Interviewer: The target is the bacterial urease accessory protein UreE: MLRATTILPAGSWTIDAARDTVTLTFDDRFRRRKAYTAEAGLAFLLDLPEATVLRDGDALRLDDGSLVAVRAAPEPLIEVTAGEAIGLARLAWHLGNRHLPAEIDGARILIRHDHVIEIMLRGLGAGVREVMAPFNPEGGAYGEHNRAASHPHAHHHDDHEHPHDHGDGHTHHH

The starting design is a 76-residue minibinder: MRRGRGRLVLYMRRVRLRVDADDDDTLDAAAKRRAEEIMDEIRREYGERLVAVFFKSYPEAPNVAIINVYYIVEED

Here is the predicted structure of the unmutated complex.
């Protein structure tokens, strides 16, 4: 099976050069090591040192030098807009504080569809509408701020401790 | 027995799971099992106040998954 270990960012490669295409939802575009079957039947293994977002318009370079184009598949999302009771910036802060992937576009926020989150947001006074669209969440929402590139192999300590040494279930003893 | 309807609040519990796994499918399966345990703990802790619980996980490194367990609680 051919292996993909290099991502060419959108705009850095010639679209006509792609041998095949993968069209994927966001969950299948945030991966480290996974096998795919492209649209024309090419099977390959994505094999990265860490989970990386494959963005719409990226290419994957395979071991034989050929390229596979990446496309973001439309998927169920919620479009969140400001309401009279709550502004968009505060909505974005609430969602970002929980590491919920969100795409932000000046006038709206997109998140993956979840019926209970939709109800919660309406309860906060947000406008909420279901849409089918490609999902391109903000880079920091899924670990990019983790600076994994600066420590690819460094400091994997044997005694890696959790933030709180004795937390069992984090329910704070009892 | 509650009369008034409380507001919905979204919480998240983040767990880092280390497992001897080399691919995302094996790691995802382990993360799902751990997430299910955590969700059961949350169900027991909050009882009838719990409106929803679900998780998302992703592979961080060859044998490490990040698990975010989201839960929505009705609070006064």
């Amino acid at each position: 099976m051919l292996r993909a270990t290099t991502i060419l960012p959108a705009g850095s490669w010639t679209i006509d050069a792609a041998r095949d295409t993968v069209t994927l939802t966001f969950d299948d575009r945030f991966r480290r090591r996974k096998a795919y079957t492209a649209e024309a039947g090419l099977a390959f293994l994505l094999d990265l040192p860490e989970a990386t977002v494959l963005r719409d318009g990226d290419a994957l370079r395979l071991d034989d030098g050929s390229l596979v184009a990446v496309r973001a598949a439309p998927e169920p999302l919620i479009e969140v807009t400001a309401g009279e009771a709550i502004g968009l910036a505060r909505l974005a802060w609430h969602l970002g504080n929980r590491h919920l992937p969100a795409e932000i576009d000046g006038a709206r926020i997109l998140i993956r569809h979840d019926h209970v989150i939709e109800i919660m947001l309406r309860g906060l006074g947000a406008g909420v509408r279901e849409v089918m669209a490609p999902f391109n969440p903000e880079g920091g929402a899924y670990g990019e701020h983790n600076r994994a590139a600066s420590h690819p192999h460094a400091h994997h300590h044997d005694d890696h401790e959790h933030p709180h040494d004795h937390g069992d279930g984090h329910t704070h003893h009892h | 027995m509650r009369r008034g309807r409380g507001r919905l609040v979204l919480y998240m519990r983040r767990v880092r799971l280390r497992v001897d796994a080399d691919d995302d499918d094996t790691l995802d399966a382990a993360a799902k099992r751990r997430a299910e345990e955590i969700m059961d703990e949350i169900r027991r802790e909050y009882g009838e106040r719990l409106v929803a619980v679900f998780f998302k996980s992703y592979p961080e490194a060859p044998n490490v998954a990040i698990i975010n367990v989201y839960y929505i609680v009705e609070e006064d």

Where do they meet?

Designer: The binder's three strands cover target Arg98 to Leu100 and a hydrophobic helical patch of Val116, Ile117, Ile119 and Met120. Aspartates in and just before the binder's first helix face a basic target stretch, Arg31 to Lys34. Every structure and binding verdict here comes from computation, not experiment. Each variant is built on the incumbent, the best design so far, and compared with it.

Interviewer: What does V53I do?

Designer: Predicted affinity is about unchanged, so the starting design stays. In the binder's second strand, Val53 has no stable partner, and the larger isoleucine only grazes target Val116. The binder shifts, with its Ile72 taking over from Leu8 against target Ile119.

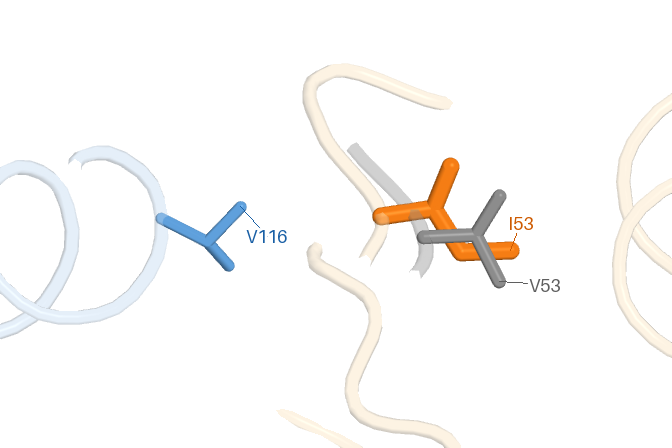
V53I beside target Val116, with the old side chain gray, the new one orange and target residues blue. The close-ups each come from a single predicted structure, whose polar contacts are dashed; only those that persist from model to model count as bonds in the text.

Interviewer: And R13L/Y58W/Y70F?

Designer: That variant is far inferior by the score. In the incumbent, binder Arg13 rests on target His170, binder Tyr58 on target Phe30, and binder Tyr70 hydrogen-bonds to the target backbone at Arg98 and His99. Phenylalanine lacks the hydroxyl for those bonds, which may matter, but the variant has no reliable placement to check.

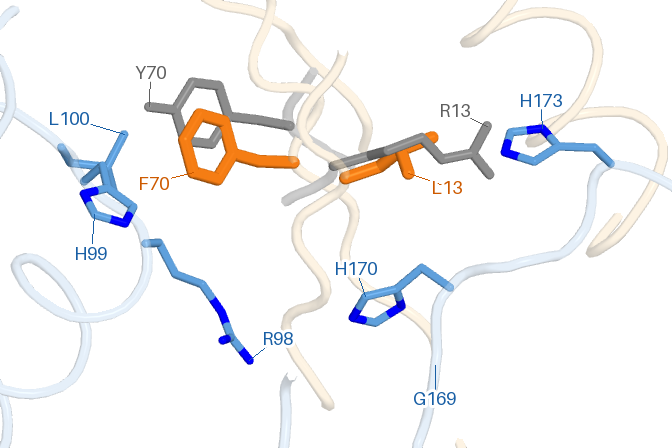
R13L and Y70F, with target Arg98, His99, Leu100 and His170.

Interviewer: How does D23N/D25I/I72T fare?

Designer: It is predicted to destabilize the complex greatly, leaving its arrangement uncertain. Binder Asp23 only brushes the target, but Asp25 forms a salt bridge with target Lys34, and binder Ile72 sits against target Val116. The replacements remove negative charge near a basic surface and put a smaller, polar residue at the hydrophobic patch. Either could be costly.

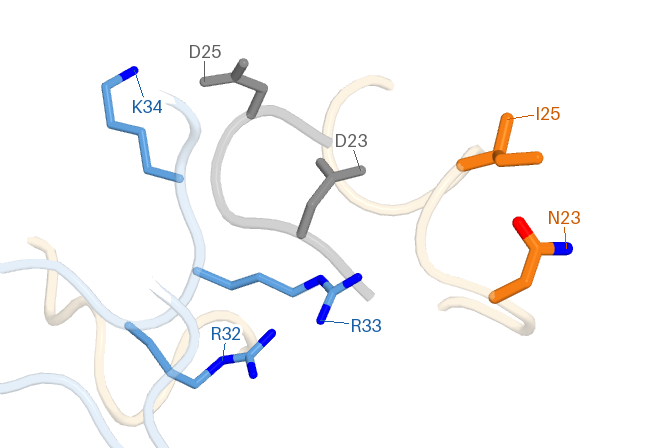
D25I and D23N laid onto the incumbent's pose, near target Arg32, Arg33 and Lys34.

Interviewer: What about Y58L/P59Q/N68Y?

Designer: Predicted affinity decreases sharply, and no dependable binding mode emerges. The binder gives up the Tyr58 ring that lies on target Phe30. Its Pro59 and Asn68 make only glancing contacts, though losing proline's rigidity or adding bulk near target His99 might also disturb the fit.

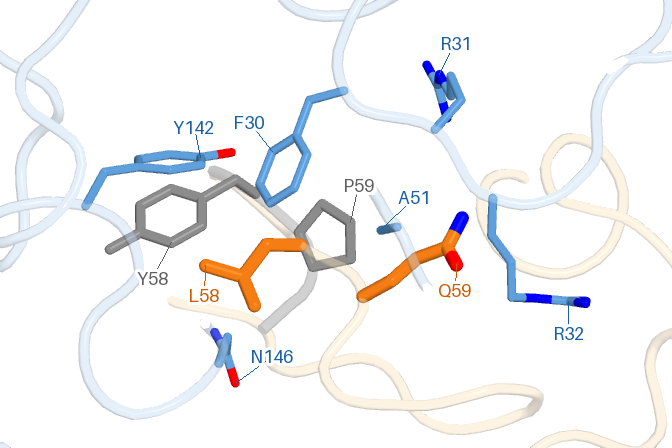
Y58L and P59Q, with target Phe30, Arg31, Arg32 and Ala51.

Interviewer: What happens with R13L/D24R/N68S?

Designer: It is expected to hurt badly. Binder Asp24, in the first helix, nestles against target Arg31 to Arg33 and hydrogen-bonds to their backbone. Arginine would bring a long, positive side chain into that positive stretch. That is my main suspect, but the variant cannot be placed confidently, and the other replacements alter residues near target His170 and His99.

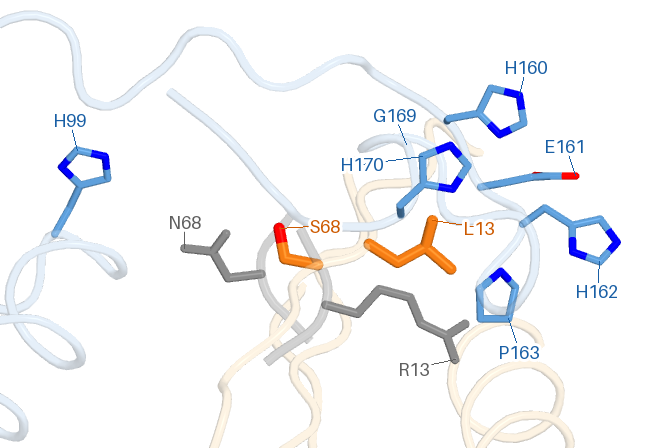
R13L and N68S, with target residues including His99 and His170.

Interviewer: And R18E/K56R/E60D?

Designer: This variant is superior by the score and becomes the incumbent. In the second strand, binder Lys56 has a salt bridge with target Asp27. Arginine instead hydrogen-bonds to the backbone of target His113 and lies against Arg112 despite their like charges, as flat guanidinium groups can. Binder Glu18 and Asp60 make little or no contact. The binder also shifts: its Pro59, Tyr70 and Ile72 gain packing on target Ala51, Ile117 and Ile119 respectively, while Tyr70 loses its bond to target His99. Arg56 plausibly contributes, but its effect is not isolated.

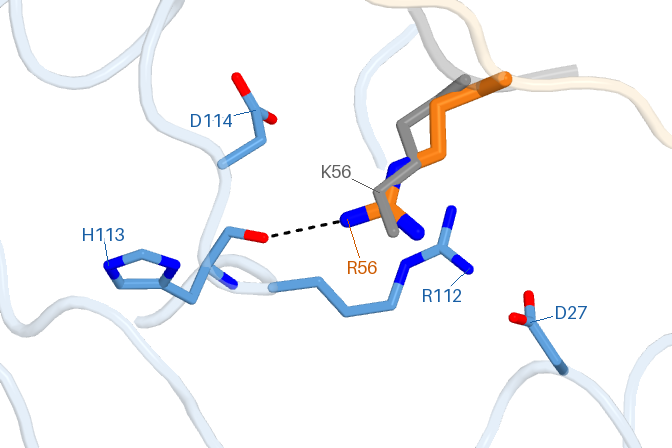
K56R among target Asp27, Arg112, His113 and Asp114.

Interviewer: What does V9D do?

Designer: It is about level by the score and is not kept. This first-strand position trades a faint contact with target Asp168 for one with Pro163. Elsewhere, binder Leu10 replaces Tyr70 against target Ile117, and binder Asp22 loses a backbone bond to target Arg32.

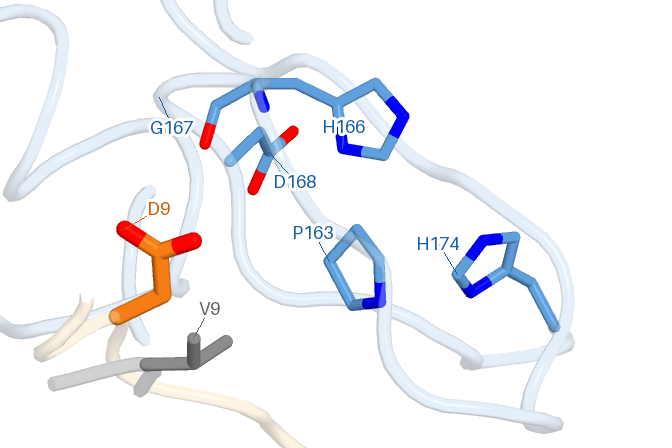
V9D, with target residues including Pro163 and Asp168.

Interviewer: And V53I on the present incumbent?

Designer: Predicted affinity increases, and Ile53 is carried forward. Both valine and isoleucine merely skim target Val116, so although the pose moves, the contacts do not explain the gain. The same replacement is neutral in the starting design, which suggests its value depends on the surrounding sequence.

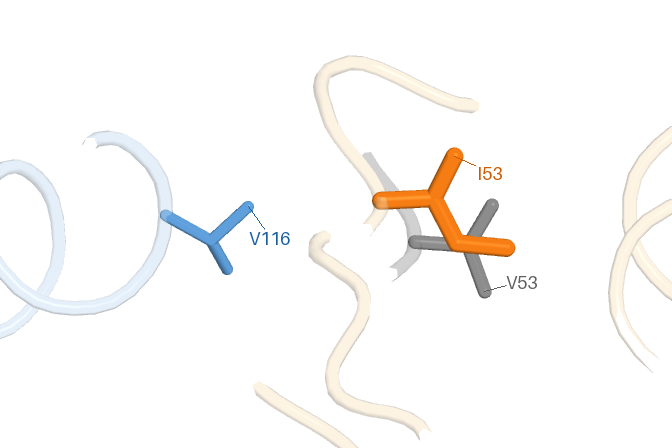
V53I next to target Val116.

Interviewer: How about M12T/R14K/I72N?

Designer: By the score, it is far inferior. In the first strand, binder Met12 lies on target Arg98 and His99, which threonine hardly reaches, and binder Lys14 fails to keep Arg14's contact with that histidine. In the third strand, polar Asn72 loses isoleucine's hold on target Val116 and Ile119. Binder Tyr58 finds new contacts at target His99 and Pro101, apparently too little to compensate.

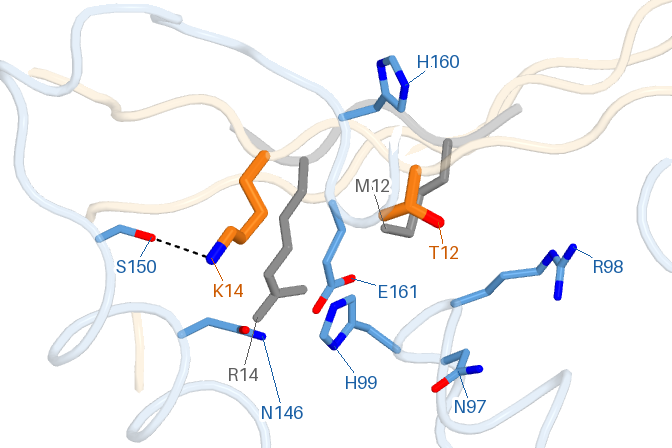
M12T and R14K near target Asn97, Arg98 and His99, with the old binder laid onto the new pose.

Interviewer: What comes of P62A?

Designer: It is expected neither to help nor to hurt, so proline stays. Binder Pro62 leans on target Arg32 from a loop, and alanine keeps only a trace of that contact. This packing therefore seems dispensable.

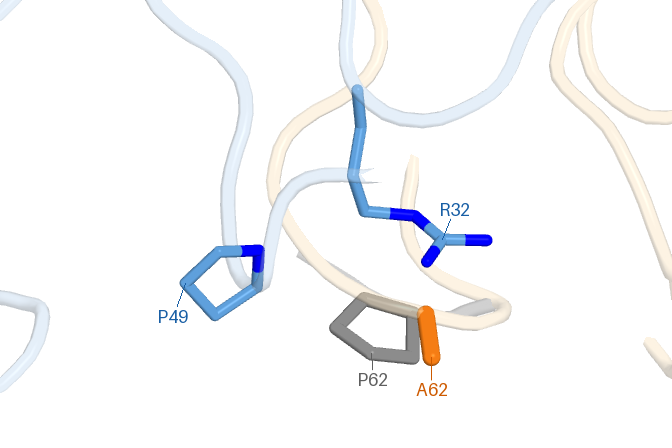
P62A, with target Arg32 and Pro49.

Interviewer: And D24N/F54L/P59H?

Designer: Predicted affinity decreases steeply, with no trustworthy pose. Binder Asp24 loses its charge beside the target's arginines. Binder Phe54, which covers target Asp114, Val116 and Ile117, gets smaller, while binder Pro59, against target Arg31 and Ala51, gets larger. The lost charge is a reasonable suspect, but the three effects cannot be separated.

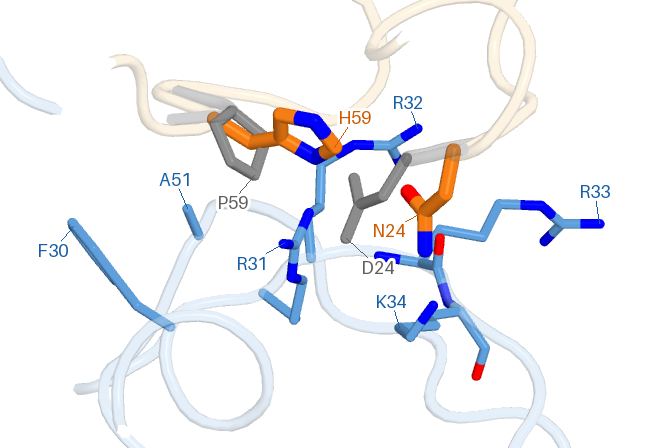
D24N and P59H laid onto the incumbent's pose, with target Phe30 to Lys34 and Ala51.

Interviewer: What about V9F/D28P/I53P?

Designer: That combination is predicted to destabilize the complex severely, and the binder's position becomes unclear. Its Val9 has no lasting contact to lose, but replacing Asp28 removes a salt bridge with target Arg31. Prolines also enter a binder helix and strand, where the missing amide hydrogen and constrained backbone could damage the fold.

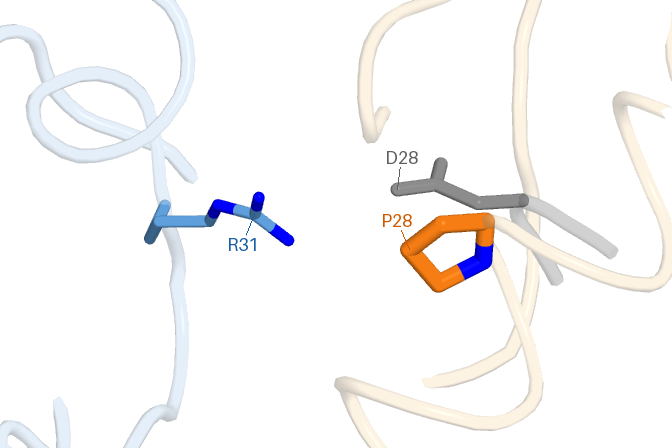
D28P beside target Arg31.

Interviewer: How does F54S/Y58E/Y70H fare?

Designer: It is predicted to stabilize the complex, and all three replacements join the incumbent. Binder Ser54 gives up phenylalanine's contact with target Ile117, but keeps Val116 and hydrogen-bonds to Asp114. A hydroxyl may suit that carboxylate better than a nonpolar ring does. Binder Glu58 still rests on target Phe30, now joined by binder Pro59. Binder His70 preserves tyrosine's bond to the backbone of target Arg98 and its packing on Arg98 and Ile117, though not Leu100. The credit belongs to the set.

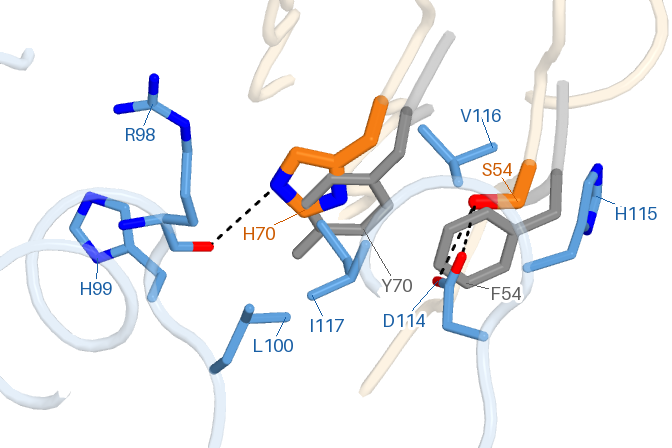
Y70H and F54S, with target Arg98 to Leu100 and Asp114 to Ile117.

Interviewer: And S54N/P62W/I72L?

Designer: This variant is inferior by the score. Binder Asn54 still bonds to target Asp114, but packs against Asp114 and His115 instead of Val116. Binder Trp62 and Leu72 keep their predecessors' partners. As the pose moves, binder Asp60 gains a backbone bond to target Ala51 and binder Met1 leaves target Ile119. Thinner coverage of the hydrophobic patch may be the cost.

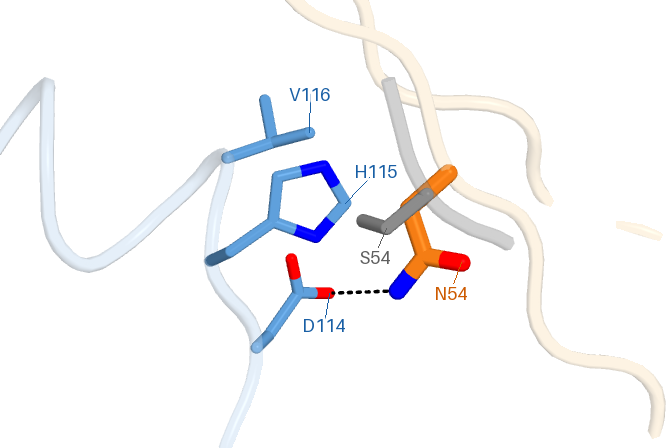
S54N, with target Asp114, His115 and Val116.

Interviewer: What does L10Y/A61K/P62D do?

Designer: Predicted affinity holds roughly steady, and the incumbent stands. Binder Leu10 touches target Arg98 and Met120, whereas tyrosine lies on Ile119 and Met120 and hydrogen-bonds to their backbone. However, binder His70 loses its bond to target Arg98, and binder Asp62 scarcely reaches target Arg32. Position 61 stays clear of the target. The gains and losses may cancel.

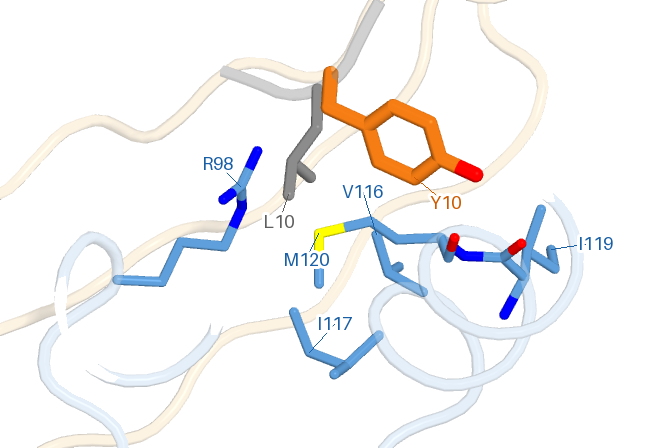
L10Y, with target residues including Arg98, Ile119 and Met120.

Interviewer: How about D23Y/R56F/A61V?

Designer: It roughly ties by the score and is not adopted. Binder Phe56 packs against target Leu100 and Pro101, abandoning arginine's contacts with target Arg112, His113 and, in this incumbent, Asp27. Binder Tyr23 settles on target Arg33 and Leu45, where aspartate only brushes Arg33, and binder Val61 finds no partner. New packing may offset the lost polar bonds.

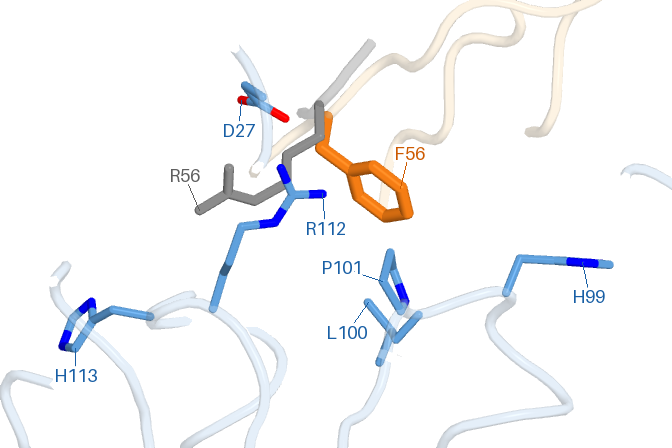
R56F, with target Asp27, Leu100, Pro101, Arg112 and His113.

Interviewer: And A61Q?

Designer: It is expected to make little difference, so alanine stays. Neither side chain engages the target consistently from this second-strand position. Binder Met1 slips off target Ile119 without evident cost, suggesting that contact is minor.

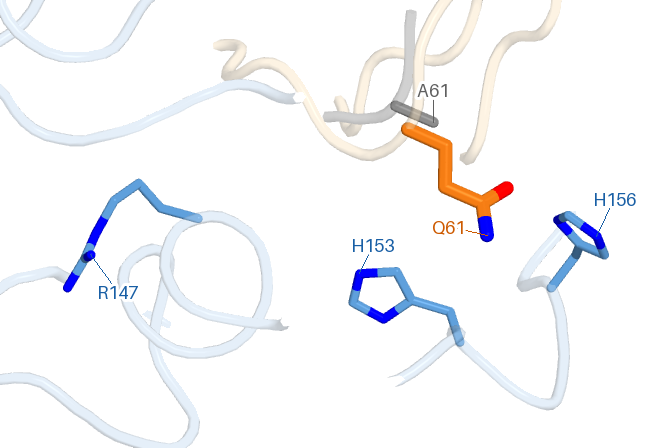
A61Q, with target Arg147, His153 and His156.

Interviewer: Which design comes out best overall?

Designer: The one carrying R18E/V53I/F54S/K56R/Y58E/E60D/Y70H. It is far superior to the start by the score, and its interface is confidently predicted. Its sequence is: MRRGRGRLVLYMRRVRLEVDADDDDTLDAAAKRRAEEIMDEIRREYGERLVAISFRSEPDAPNVAIINVHYIVEED

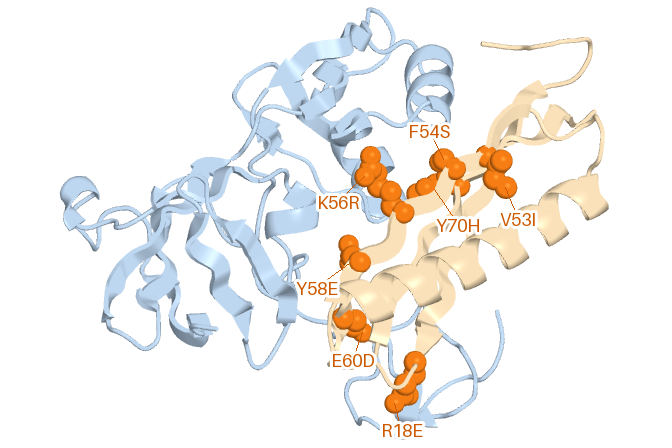
The whole final complex, with the target pale blue, the binder pale orange and side chains that differ from the start as orange spheres.

Interviewer: So what does this target want from a binder?

Designer: The predictions favor acidic residues at binder positions 24, 25 and 28, facing target Arg31 to Lys34. They also favor hydrophobic packing, with binder Ile72 on target Val116 and Ile119, and binder Met12 along target Arg98 and His99. Binder position 10 covers target Met120 and appears to accept leucine or tyrosine.

Between these regions, the favored design combines packing with hydrogen bonds: a small Ser54 to target Asp114, His70 to the backbone of target Arg98, and Arg56 to that of target His113, though Phe56 is tolerated in one combination. Isoleucine at binder position 53 is expected to help once R18E/K56R/E60D is present, while positions 61 and 62 look permissive.

The predictions disfavor variants that strip charge from the acidic helix, put polar residues at position 72, remove the hydrogen-bonding group at 70, or introduce prolines into the helix and strand. Each of those warnings comes from combined replacements, so the blame on any single position remains an inference.